The target was 3-hydroxylacyl-ACP dehydratase from Pseudomonadota, possibly a single domain of it.

Target sequence: MSGAAQPPAAGVGHDTRPGTARGRDWIAARIPHQGDMCLLEQVHDWDDTRIRCSAHSHRNPANPLRSGGRLGVMAGIEYAAQAIAVHGALLAGADAPPAPGFLGSARGVECHVARLDDLDTELVIEAERLSGDARTLLYAFSLTAGGRLLLGGRASVVLGATPAANASS

Starting binder: MKKENIRIVIVDLDDPYLGLVFVNNKLREYLVDDDGEVSEVDAGKHIGKYEPDNNDEPSEEEVKKYKKLVKEHFKKVKKQ

In silico complex, binder last:
Amino acid sequence: MSGAAQPPAAGVGHDTRPGTARGRDWIAARIPHQGDMCLLEQVHDWDDTRIRCSAHSHRNPANPLRSGGRLGVMAGIEYAAQAIAVHGALLAGADAPPAPGFLGSARGVECHVARLDDLDTELVIEAERLSGDARTLLYAFSLTAGGRLLLGGRASVVLGATPAANASS
Amino acid sequence: MKKENIRIVIVDLDDPYLGLVFVNNKLREYLVDDDGEVSEVDAGKHIGKYEPDNNDEPSEEEVKKYKKLVKEHFKKVKKQ
């Protein structure tokens, strides 16, 4: 009987398997948004600083961020927020609970379209961590479709803090 | 019973600022001036968006609350 049946440390709390598709069900389990509010469809690739996701939800008539039947470009901020949240979950490990934090501001934001719901191709969401410390992360983000830039900017994520709205119980 | 998950994002569009309120899976947009004063004007006209016609309009009391939260968050962001 082998007495060395210790589980590998890397296989329990951190999914690093190459080529593993991370689809909508995986994403929904790692962010606080359910159903139609889970905006992302797939994680394509990622590393310690970058993540690339895709989405089809801009075409979904039941997308909860639609107003007047249209999905405005500012909904793209939530797409970026969800991609950044997924990136944080990947860095913490595949089965780790969602890390506390929220996107509090975005600067240098440029809009190249007014709306997202009339785009025929999938959305590609990219985010890159530019800097950070124990309290704050800075990500550059972009949304594209068919190679066309739709929205870009830099997002500030506050870690470990209660979002201002959640403090208003 | 009405524990709302409200998230506020301040977006700097180099005049104006927008206060995005994510609440009950809805997105509300408000204009914010440099002094932090918040209005309901249609932010879409500044970036080419269409005017919202969402029939689930917030109550007057909810709008007052959202504007206050946007103003408070704007002050925090400006101090960083």
């Amino acid at each position: 009987m082998s007495g060395a049946a210790q589980p590998p440390a890397a296989g329990v709390g951190h999914d690093t398997r190459p080529g593993t598709a991370r689809g909508r069900d995986w994403i929904a389990a790692r962010i606080p948004h359910q159903g139609d509010m889970c905006l992302l469809e797939q994680v394509h690739d990622w590393d310690d600083t970058r993540i690339r996701c895709s989405a089809h939800s801009h075409r979904n008539p039941a997308n909860p961020l639609r107003s007047g039947g249209r999905l405005g470009v500012m909904a793209g901020i939530e797409y970026a927020a969800q991609a950044i949240a997924v990136h944080g979950a990947l860095l913490a490990g595949a089965d780790a609970p969602p890390a506390p934090g929220f996107l509090g501001s975005a600067r240098g934001v440029e809009c190249h379209v007014a709306r997202l719901d009339d785009l025929d191709t999938e959305l590609v969401i990219e985010a890159e961590r530019l800097s950070g410390d124990a309290r704050t992360l800075l990500y550059a983000f972009s949304l594209t479709a068919g190679g066309r830039l739709l929205l870009g900017g830099r997002a500030s994520v506050v870690l470990g803090a209660t979002p201002a709205a959640n403090a208003s119980s | 019973m009405k524990k709302e998950n409200i998230r506020i994002v301040i977006v700097d569009l180099d005049d104006p600022y927008l206060g995005l309120v994510f609440v009950n899976n809805k997105l509300r947009e408000y204009l914010v001036d440099d002094d932090g004063e918040v209005s309901e004007v249609d932010a879409g006209k500044h970036i080419g968006k269409y005017e919202p016609d969402n029939n689930d309009e917030p109550s007057e009391e909810e709008v007052k609350k959202y504007k206050k939260l946007v103003k408070e968050h704007f002050k925090k962001v400006k101090k960083q």

All structures and binding changes below came from computational prediction, not from experiment.

The first candidate changed the binder's isoleucine 10 to valine and leucine 69 to tryptophan. Ile10, in the first strand, made backbone hydrogen bonds to target Gly104 and Ala106, while the helical Leu69 had no steady contact. Binding was predicted to be greatly impaired, and no reliable pose emerged. Valine can make the same backbone bonds, so a smaller side chain at 10 or a bulky one at 69 may instead have disturbed the binder's own packing.

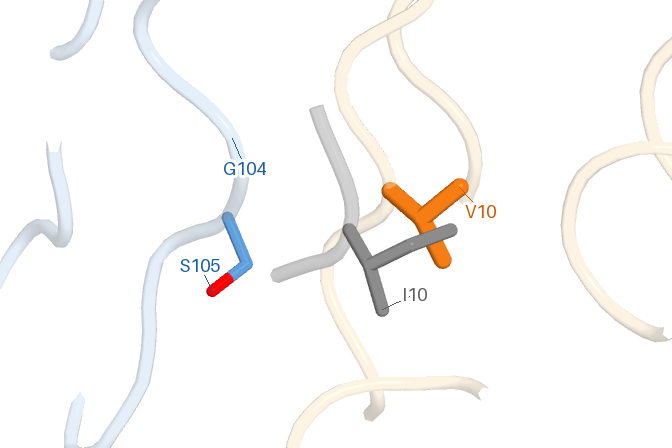
Isoleucine 10 to valine near target Gly104 and Ser105, with the old side chain gray, the new one orange and target residues blue. Each close-up shows one of several predicted models, with close polar atoms joined by dashes; some don't hold up in repeat predictions, and the text doesn't count them.

Candidate 2 changed leucine 27 to valine, glutamate 29 to valine and lysine 49 to leucine. Leu27 and Glu29, in the third strand, both rested on target Met74, and the loop residue Lys49 had no regular partner. It was far inferior by the score and could not be placed with confidence. Shorter side chains may have covered Met74 less well.

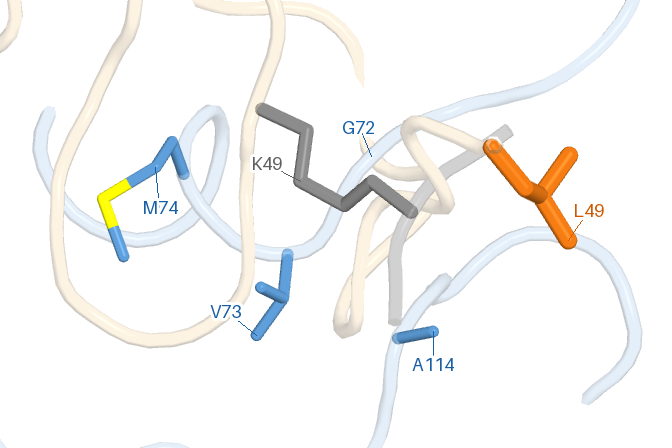
Lysine 49 to leucine in an overlay of the designs, near target Gly72, Val73, Met74 and Ala114.

Next came arginine 7 to tyrosine, isoleucine 10 to threonine and isoleucine 47 to leucine. Arg7 formed a salt bridge with target Glu78, Ile10 paired with the target's strand, and Ile47 lay in a loop without lasting contact. The model predicted severely impaired binding and gave no dependable pose. Tyrosine lacks the charge for that salt bridge, one plausible cost among these changes.

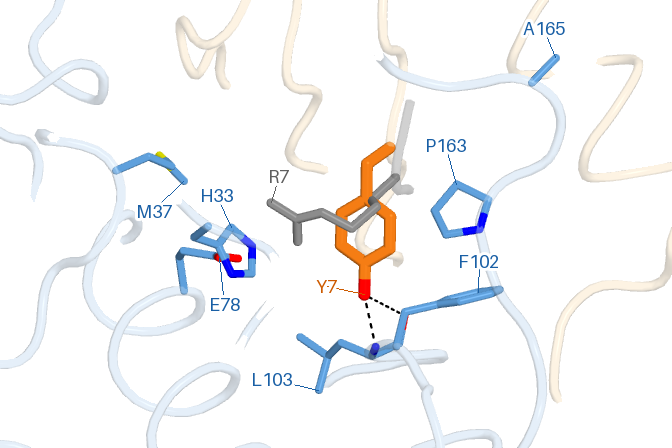
Arginine 7 to tyrosine, with target residues including His33, Met37, Glu78 and Leu103.

Candidate 4 changed isoleucine 10 to glycine, valine 11 to phenylalanine and aspartate 12 to phenylalanine. Beside the strand-pairing Ile10, Val11 sat against target Met74, Ile77 and Val109, and Asp12 bonded to the backbone of target Ala106 while touching Arg107. By the score it fell far below the start, with its position unresolved. Glycine tends to destabilize strands, and the rings may have crowded a close-fitting surface.

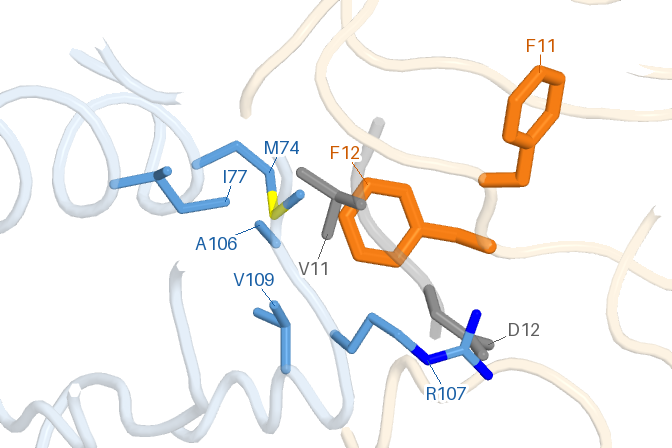
Valine 11 and aspartate 12 to phenylalanine, near target Met74, Ile77, Ala106, Arg107 and Val109.

Candidate 5 changed aspartate 12 to glutamate and proline 52 to isoleucine. Asp12 met target Ala106 and Arg107, and the loop residue Pro52 only grazed target Ser67. This was predicted to impair binding, so the starting design remained the current lead. Glu12 kept the old contacts and added a backbone bond to target Val109, while Ile52 had no steady partner. The contacts did not explain the decline.

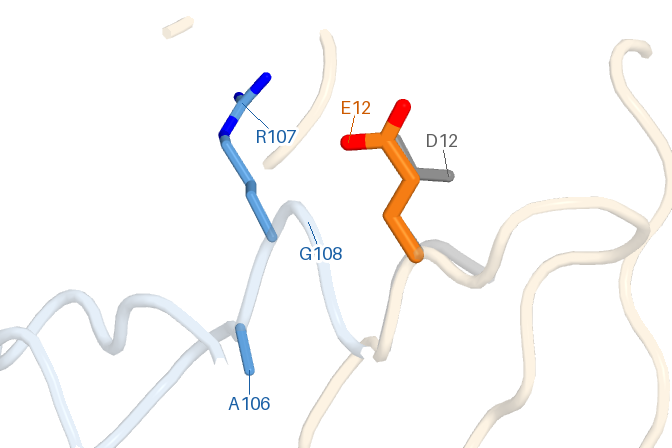
Aspartate 12 to glutamate beside target Ala106, Arg107 and Gly108.

Candidate 6 changed aspartate 53 to methionine, aspartate 56 to glutamate and lysine 65 to arginine. In the loop before the binder's helix, Asp53 brushed target Gly69 and Asp56 had no consistent contact, nor did Lys65 in the helix itself. The combination was superior by the score and became the current lead.

The pose shifted. Met53 settled against target Gly72, Glu56 lightly touched target residues 66 to 68, and Arg65 stayed clear. Elsewhere, binder Tyr50 reached target Met74, binder Glu51 met target Ala114, and binder Asn54 made a backbone hydrogen bond to target Ser67. Methionine can lie against an exposed glycine without the cost of burying a charge, which may have helped seat the loop, though no change was tested alone.

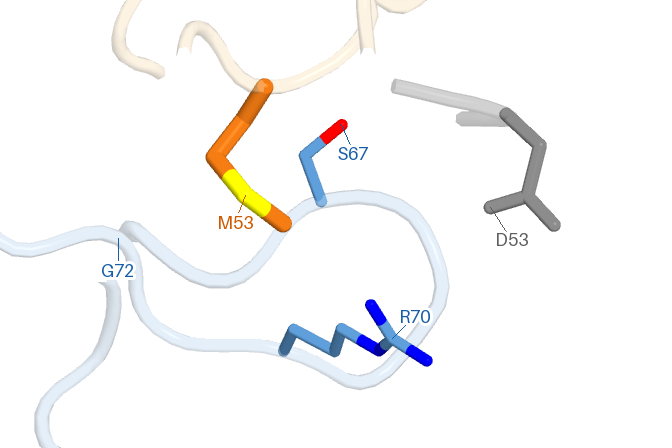
Aspartate 53 to methionine in an overlay of the designs, near target Ser67, Arg70 and Gly72.

On that background, candidate 7 changed asparagine 25 to phenylalanine, lysine 26 to tryptophan and leucine 27 to valine. Asn25 lay against target Met37 and Pro64, Lys26 skimmed target Pro64 and Leu65, and Leu27 covered target Met74. Predicted binding was badly impaired, and the model found no convincing placement. The aromatics may have strained the turn into the third strand, where asparagine often fits well.

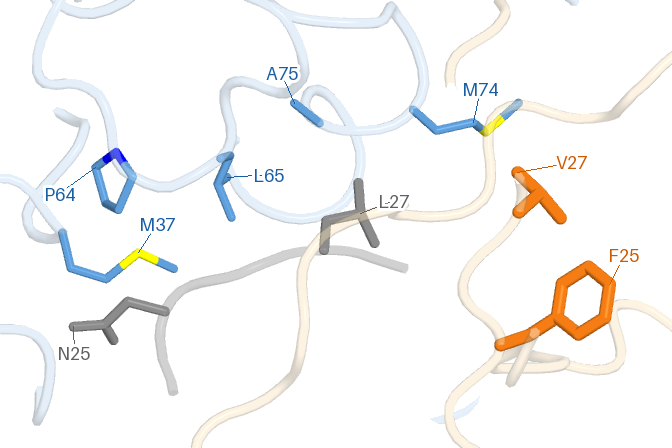
Asparagine 25 to phenylalanine and leucine 27 to valine in an overlay, near target Met37, Pro64, Leu65, Met74 and Ala75.

Candidate 8 changed aspartate 12 to glutamate, leucine 27 to methionine and methionine 53 back to aspartate. The old residues touched target Ala106 and Arg107, Met74, and Gly72, respectively. The score ranked it inferior to the current lead. Glu12 gained the Val109 backbone bond but left Arg107, and Met27 touched both Met74 and Ala75 of the target. Asp53 met target Ser67 instead of Gly72, and the contacts of binder Glu51 and Asn54 disappeared. That fitted the idea that Met53 anchored the loop, without proving it.

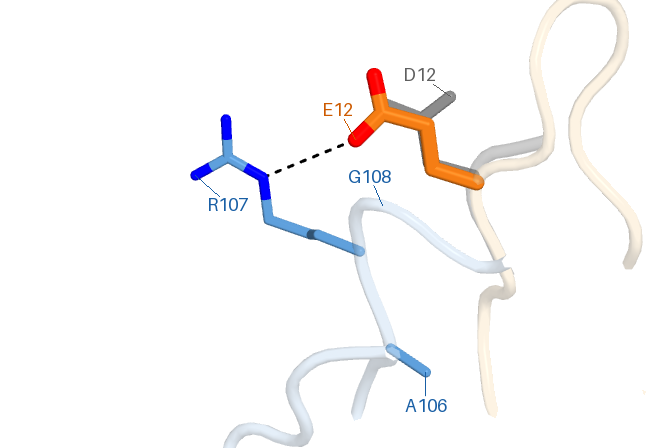
Aspartate 12 to glutamate, shown with target Ala106, Arg107 and Gly108.

In candidate 9, the changes were valine 9 to tyrosine, aspartate 12 to tyrosine and lysine 49 to tyrosine. Val9 nestled among target Ile77, Leu103 and Ser105, Asp12 met target Ala106 and Arg107, and Lys49 just reached target Cys111. A large impairment of binding was predicted, with no trustworthy pose. The space around Val9 may have been too tight for a ring.

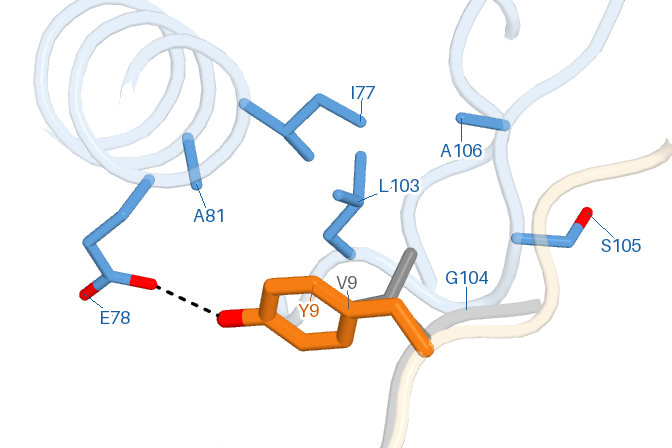
Valine 9 to tyrosine, near target Ile77, Glu78, Ala81 and residues 103 to 106.

Candidate 10 changed isoleucine 10 to proline and glutamate 51 to valine. Ile10 bonded to the backbone of target Gly104 and Ala106, and Glu51 leaned on target Ala114. It proved much inferior by the score and had no well-defined binding position. Proline has no amide hydrogen to donate and fits poorly within a strand, so it probably disrupted the pairing.

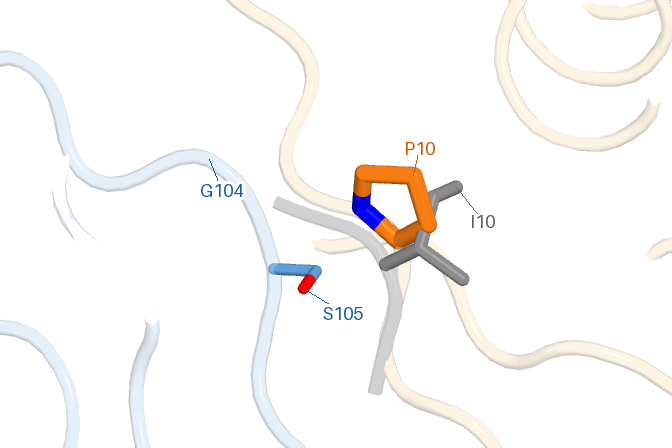
Isoleucine 10 to proline beside target Gly104 and Ser105.

Candidate 11 changed isoleucine 8 to alanine, glutamate 51 to tyrosine and glutamate 56 to asparagine. Ile8, in the first strand, grazed target Leu103 and Gly104, Glu51 touched target Ala114, and Glu56 skimmed target residues 66 to 68. These changes were predicted to impair binding sharply, and the pose was uncertain. Alanine may have supported the strand less well, and the loop also lost negative charge near target arginines.

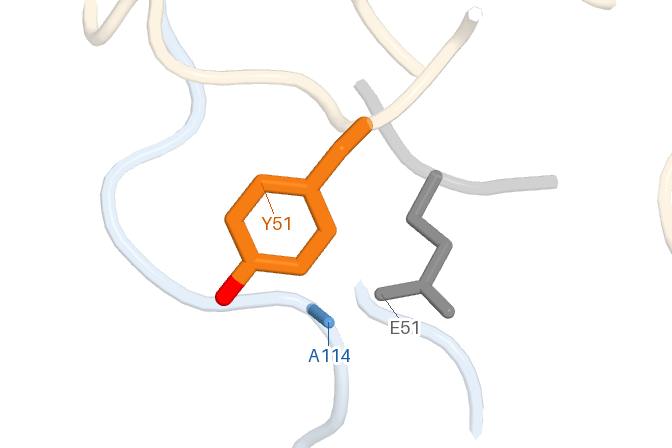
Glutamate 51 to tyrosine in an overlay of the designs, near target Ala114.

Candidate 12 changed proline 16 to alanine and glutamate 57 to glycine, both at loop positions without steady target contact. The pair was predicted to improve binding and was carried forward in the current lead. Neither new residue engaged the target, but binder Glu56 gained a hydrogen bond to the backbone of target Gly68. Binder Glu51 now formed a salt bridge with target Arg70, and binder Asp12 had a backbone bond to target Val109. Extra flexibility may have let the loops settle, although the two changes were never separated.

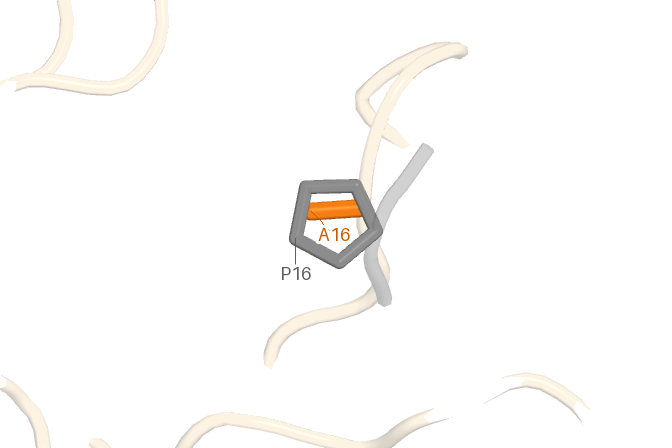
Proline 16 to alanine, with no target residue close enough to be drawn.

Candidate 13 changed histidine 46 to lysine and glutamate 51 to proline. His46 was a loop residue with no regular partner, whereas Glu51 paired with target Arg70. The result was inferior by the score. Lys46 made no steady contact, and Pro51 rested on target Ala114 without the salt bridge. Binder Tyr50 gained target Cys111, but binder Lys49 left target Cys111 and His112, and binder Met53 left target Ser67. Removing the charge pair and stiffening the loop were likely costs.

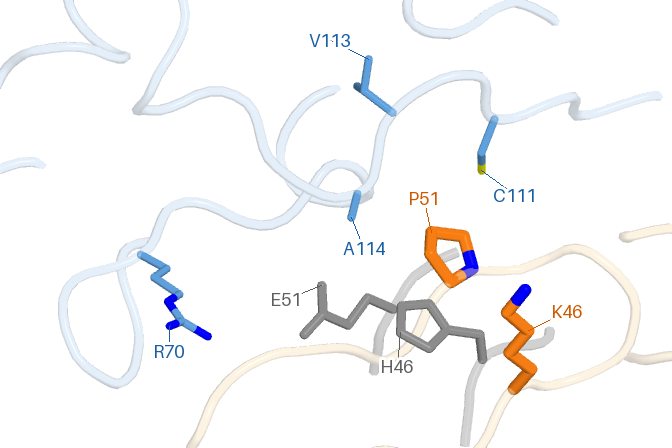
Glutamate 51 to proline and histidine 46 to lysine, with target Arg70, Cys111, Val113 and Ala114.

Candidate 14 changed arginine 7 to lysine, isoleucine 10 to valine and leucine 27 to isoleucine. The originals supplied the salt bridge to target Glu78, the strand pairing and contact with target Met74. Binding was predicted to be heavily impaired. Lys7 kept the salt bridge and Val10 the backbone bonds, but Ile27 traded Met74 for target Leu65 and Ala75, and binder Glu56 lost its bond to target Gly68. Isoleucine branches closer to the backbone than leucine, so it may have fitted Met74 poorly despite being the same size.

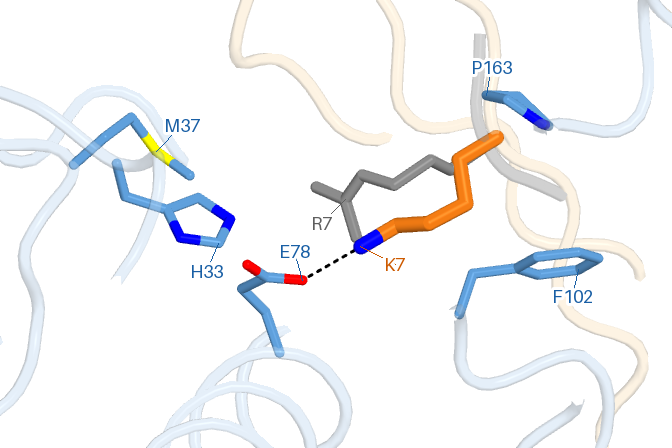
Arginine 7 to lysine, with target residues including His33, Met37 and Glu78.

Candidate 15 changed isoleucine 10 to leucine, aspartate 12 to leucine and leucine 27 to isoleucine. Ile10 and Asp12 bonded to the target backbone at Gly104, Ala106 and Val109, and Leu27 lay on target Met74. The score put it far beneath the current lead.

The pose moved, and Leu10 and Leu12 kept backbone bonds only to Ala106, with Leu12 also touching target Arg107. Ile27 again swapped Met74 for target Leu65 and Ala75. Binder Val9 lost target Ile77, and binder Val11 lost both Ile77 and Met74. Binder Lys26 gained bonds to the backbone of target Pro64 and Arg66, and binder Ile47 reached target Val113, but these peripheral gains apparently could not offset a loosened center.

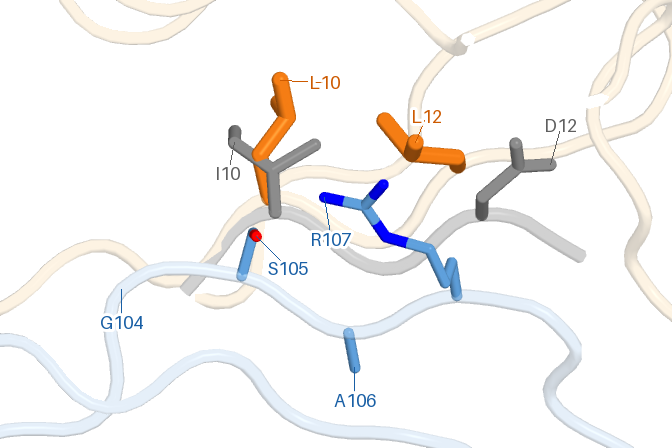
Isoleucine 10 and aspartate 12 to leucine, beside target Gly104, Ser105, Ala106 and Arg107.

Candidate 16 changed asparagine 25 to aspartate, lysine 26 to glutamate and leucine 27 to tyrosine. Asn25 sat on target Met37 and Pro64, Lys26 brushed target Pro64 and Leu65, and Leu27 touched target Met74. The prediction was for strongly impaired binding. Asp25 kept only glancing contacts, Glu26 had no steady ones, and Tyr27 moved to target Leu65. Binder Tyr50 gained target Val73, but binder Glu29 left target Met74 and binder Val9 left target Ile77. Negative charge beside a nonpolar patch, together with a larger residue at 27, may have pushed the sheet away.

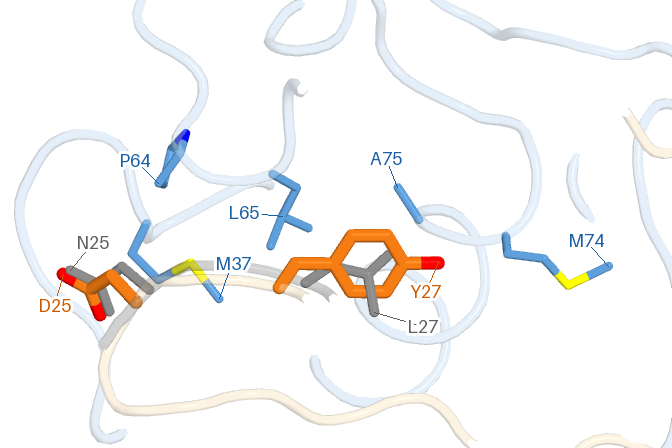
Asparagine 25 to aspartate and leucine 27 to tyrosine, near target Met37, Pro64, Leu65, Met74 and Ala75.

The best design overall was candidate 12, which was superior to the start by the score and had a confidently predicted interface. It carried proline 16 to alanine, aspartate 53 to methionine, aspartate 56 to glutamate, glutamate 57 to glycine and lysine 65 to arginine.

Final binder: MKKENIRIVIVDLDDAYLGLVFVNNKLREYLVDDDGEVSEVDAGKHIGKYEPMNNEGPSEEEVKRYKKLVKEHFKKVKKQ

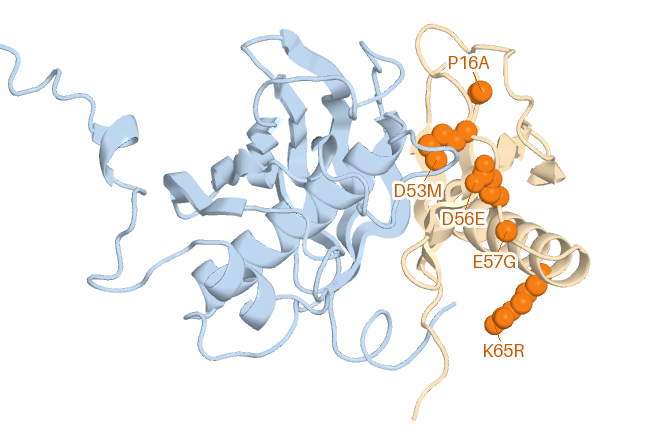
The whole final complex, with the target pale blue, the binder pale orange and side chains that differ from the start as orange spheres.

For this target, the predictions favored a binder strand whose Ile10 and Asp12 paired with the target backbone at Gly104, Ala106 and Val109. Compact nonpolar side chains at binder Val9 and Val11, supported by Leu13, Leu18, Leu20, Phe22 and Leu27, covered the hydrophobic surface around target Met74 and Ile77. Around that center, they favored binder Arg7 opposite target Glu78, a neutral Asn25 by target Met37 and Pro64, and the binder's helical His73 and Val77 against target Gly104 and Ser105.

The predicted gains came with changes outside the strands. The favored loop offered an acidic Glu51 to target Arg70, a nonpolar Met53 to target Ser67 and Gly72, and hydrogen bonds from Asn54 and Glu56 to target Ser67 and Gly68, with a flexible Gly57 next door. The predictions disfavored candidates with aromatics in the first strand or at 25 to 27, proline at 10 or 51, or any tested replacement of Ile10, Asp12 or Leu27, however conservative. Because the changes always came in groups, these preferences were firmer for regions than for single residues.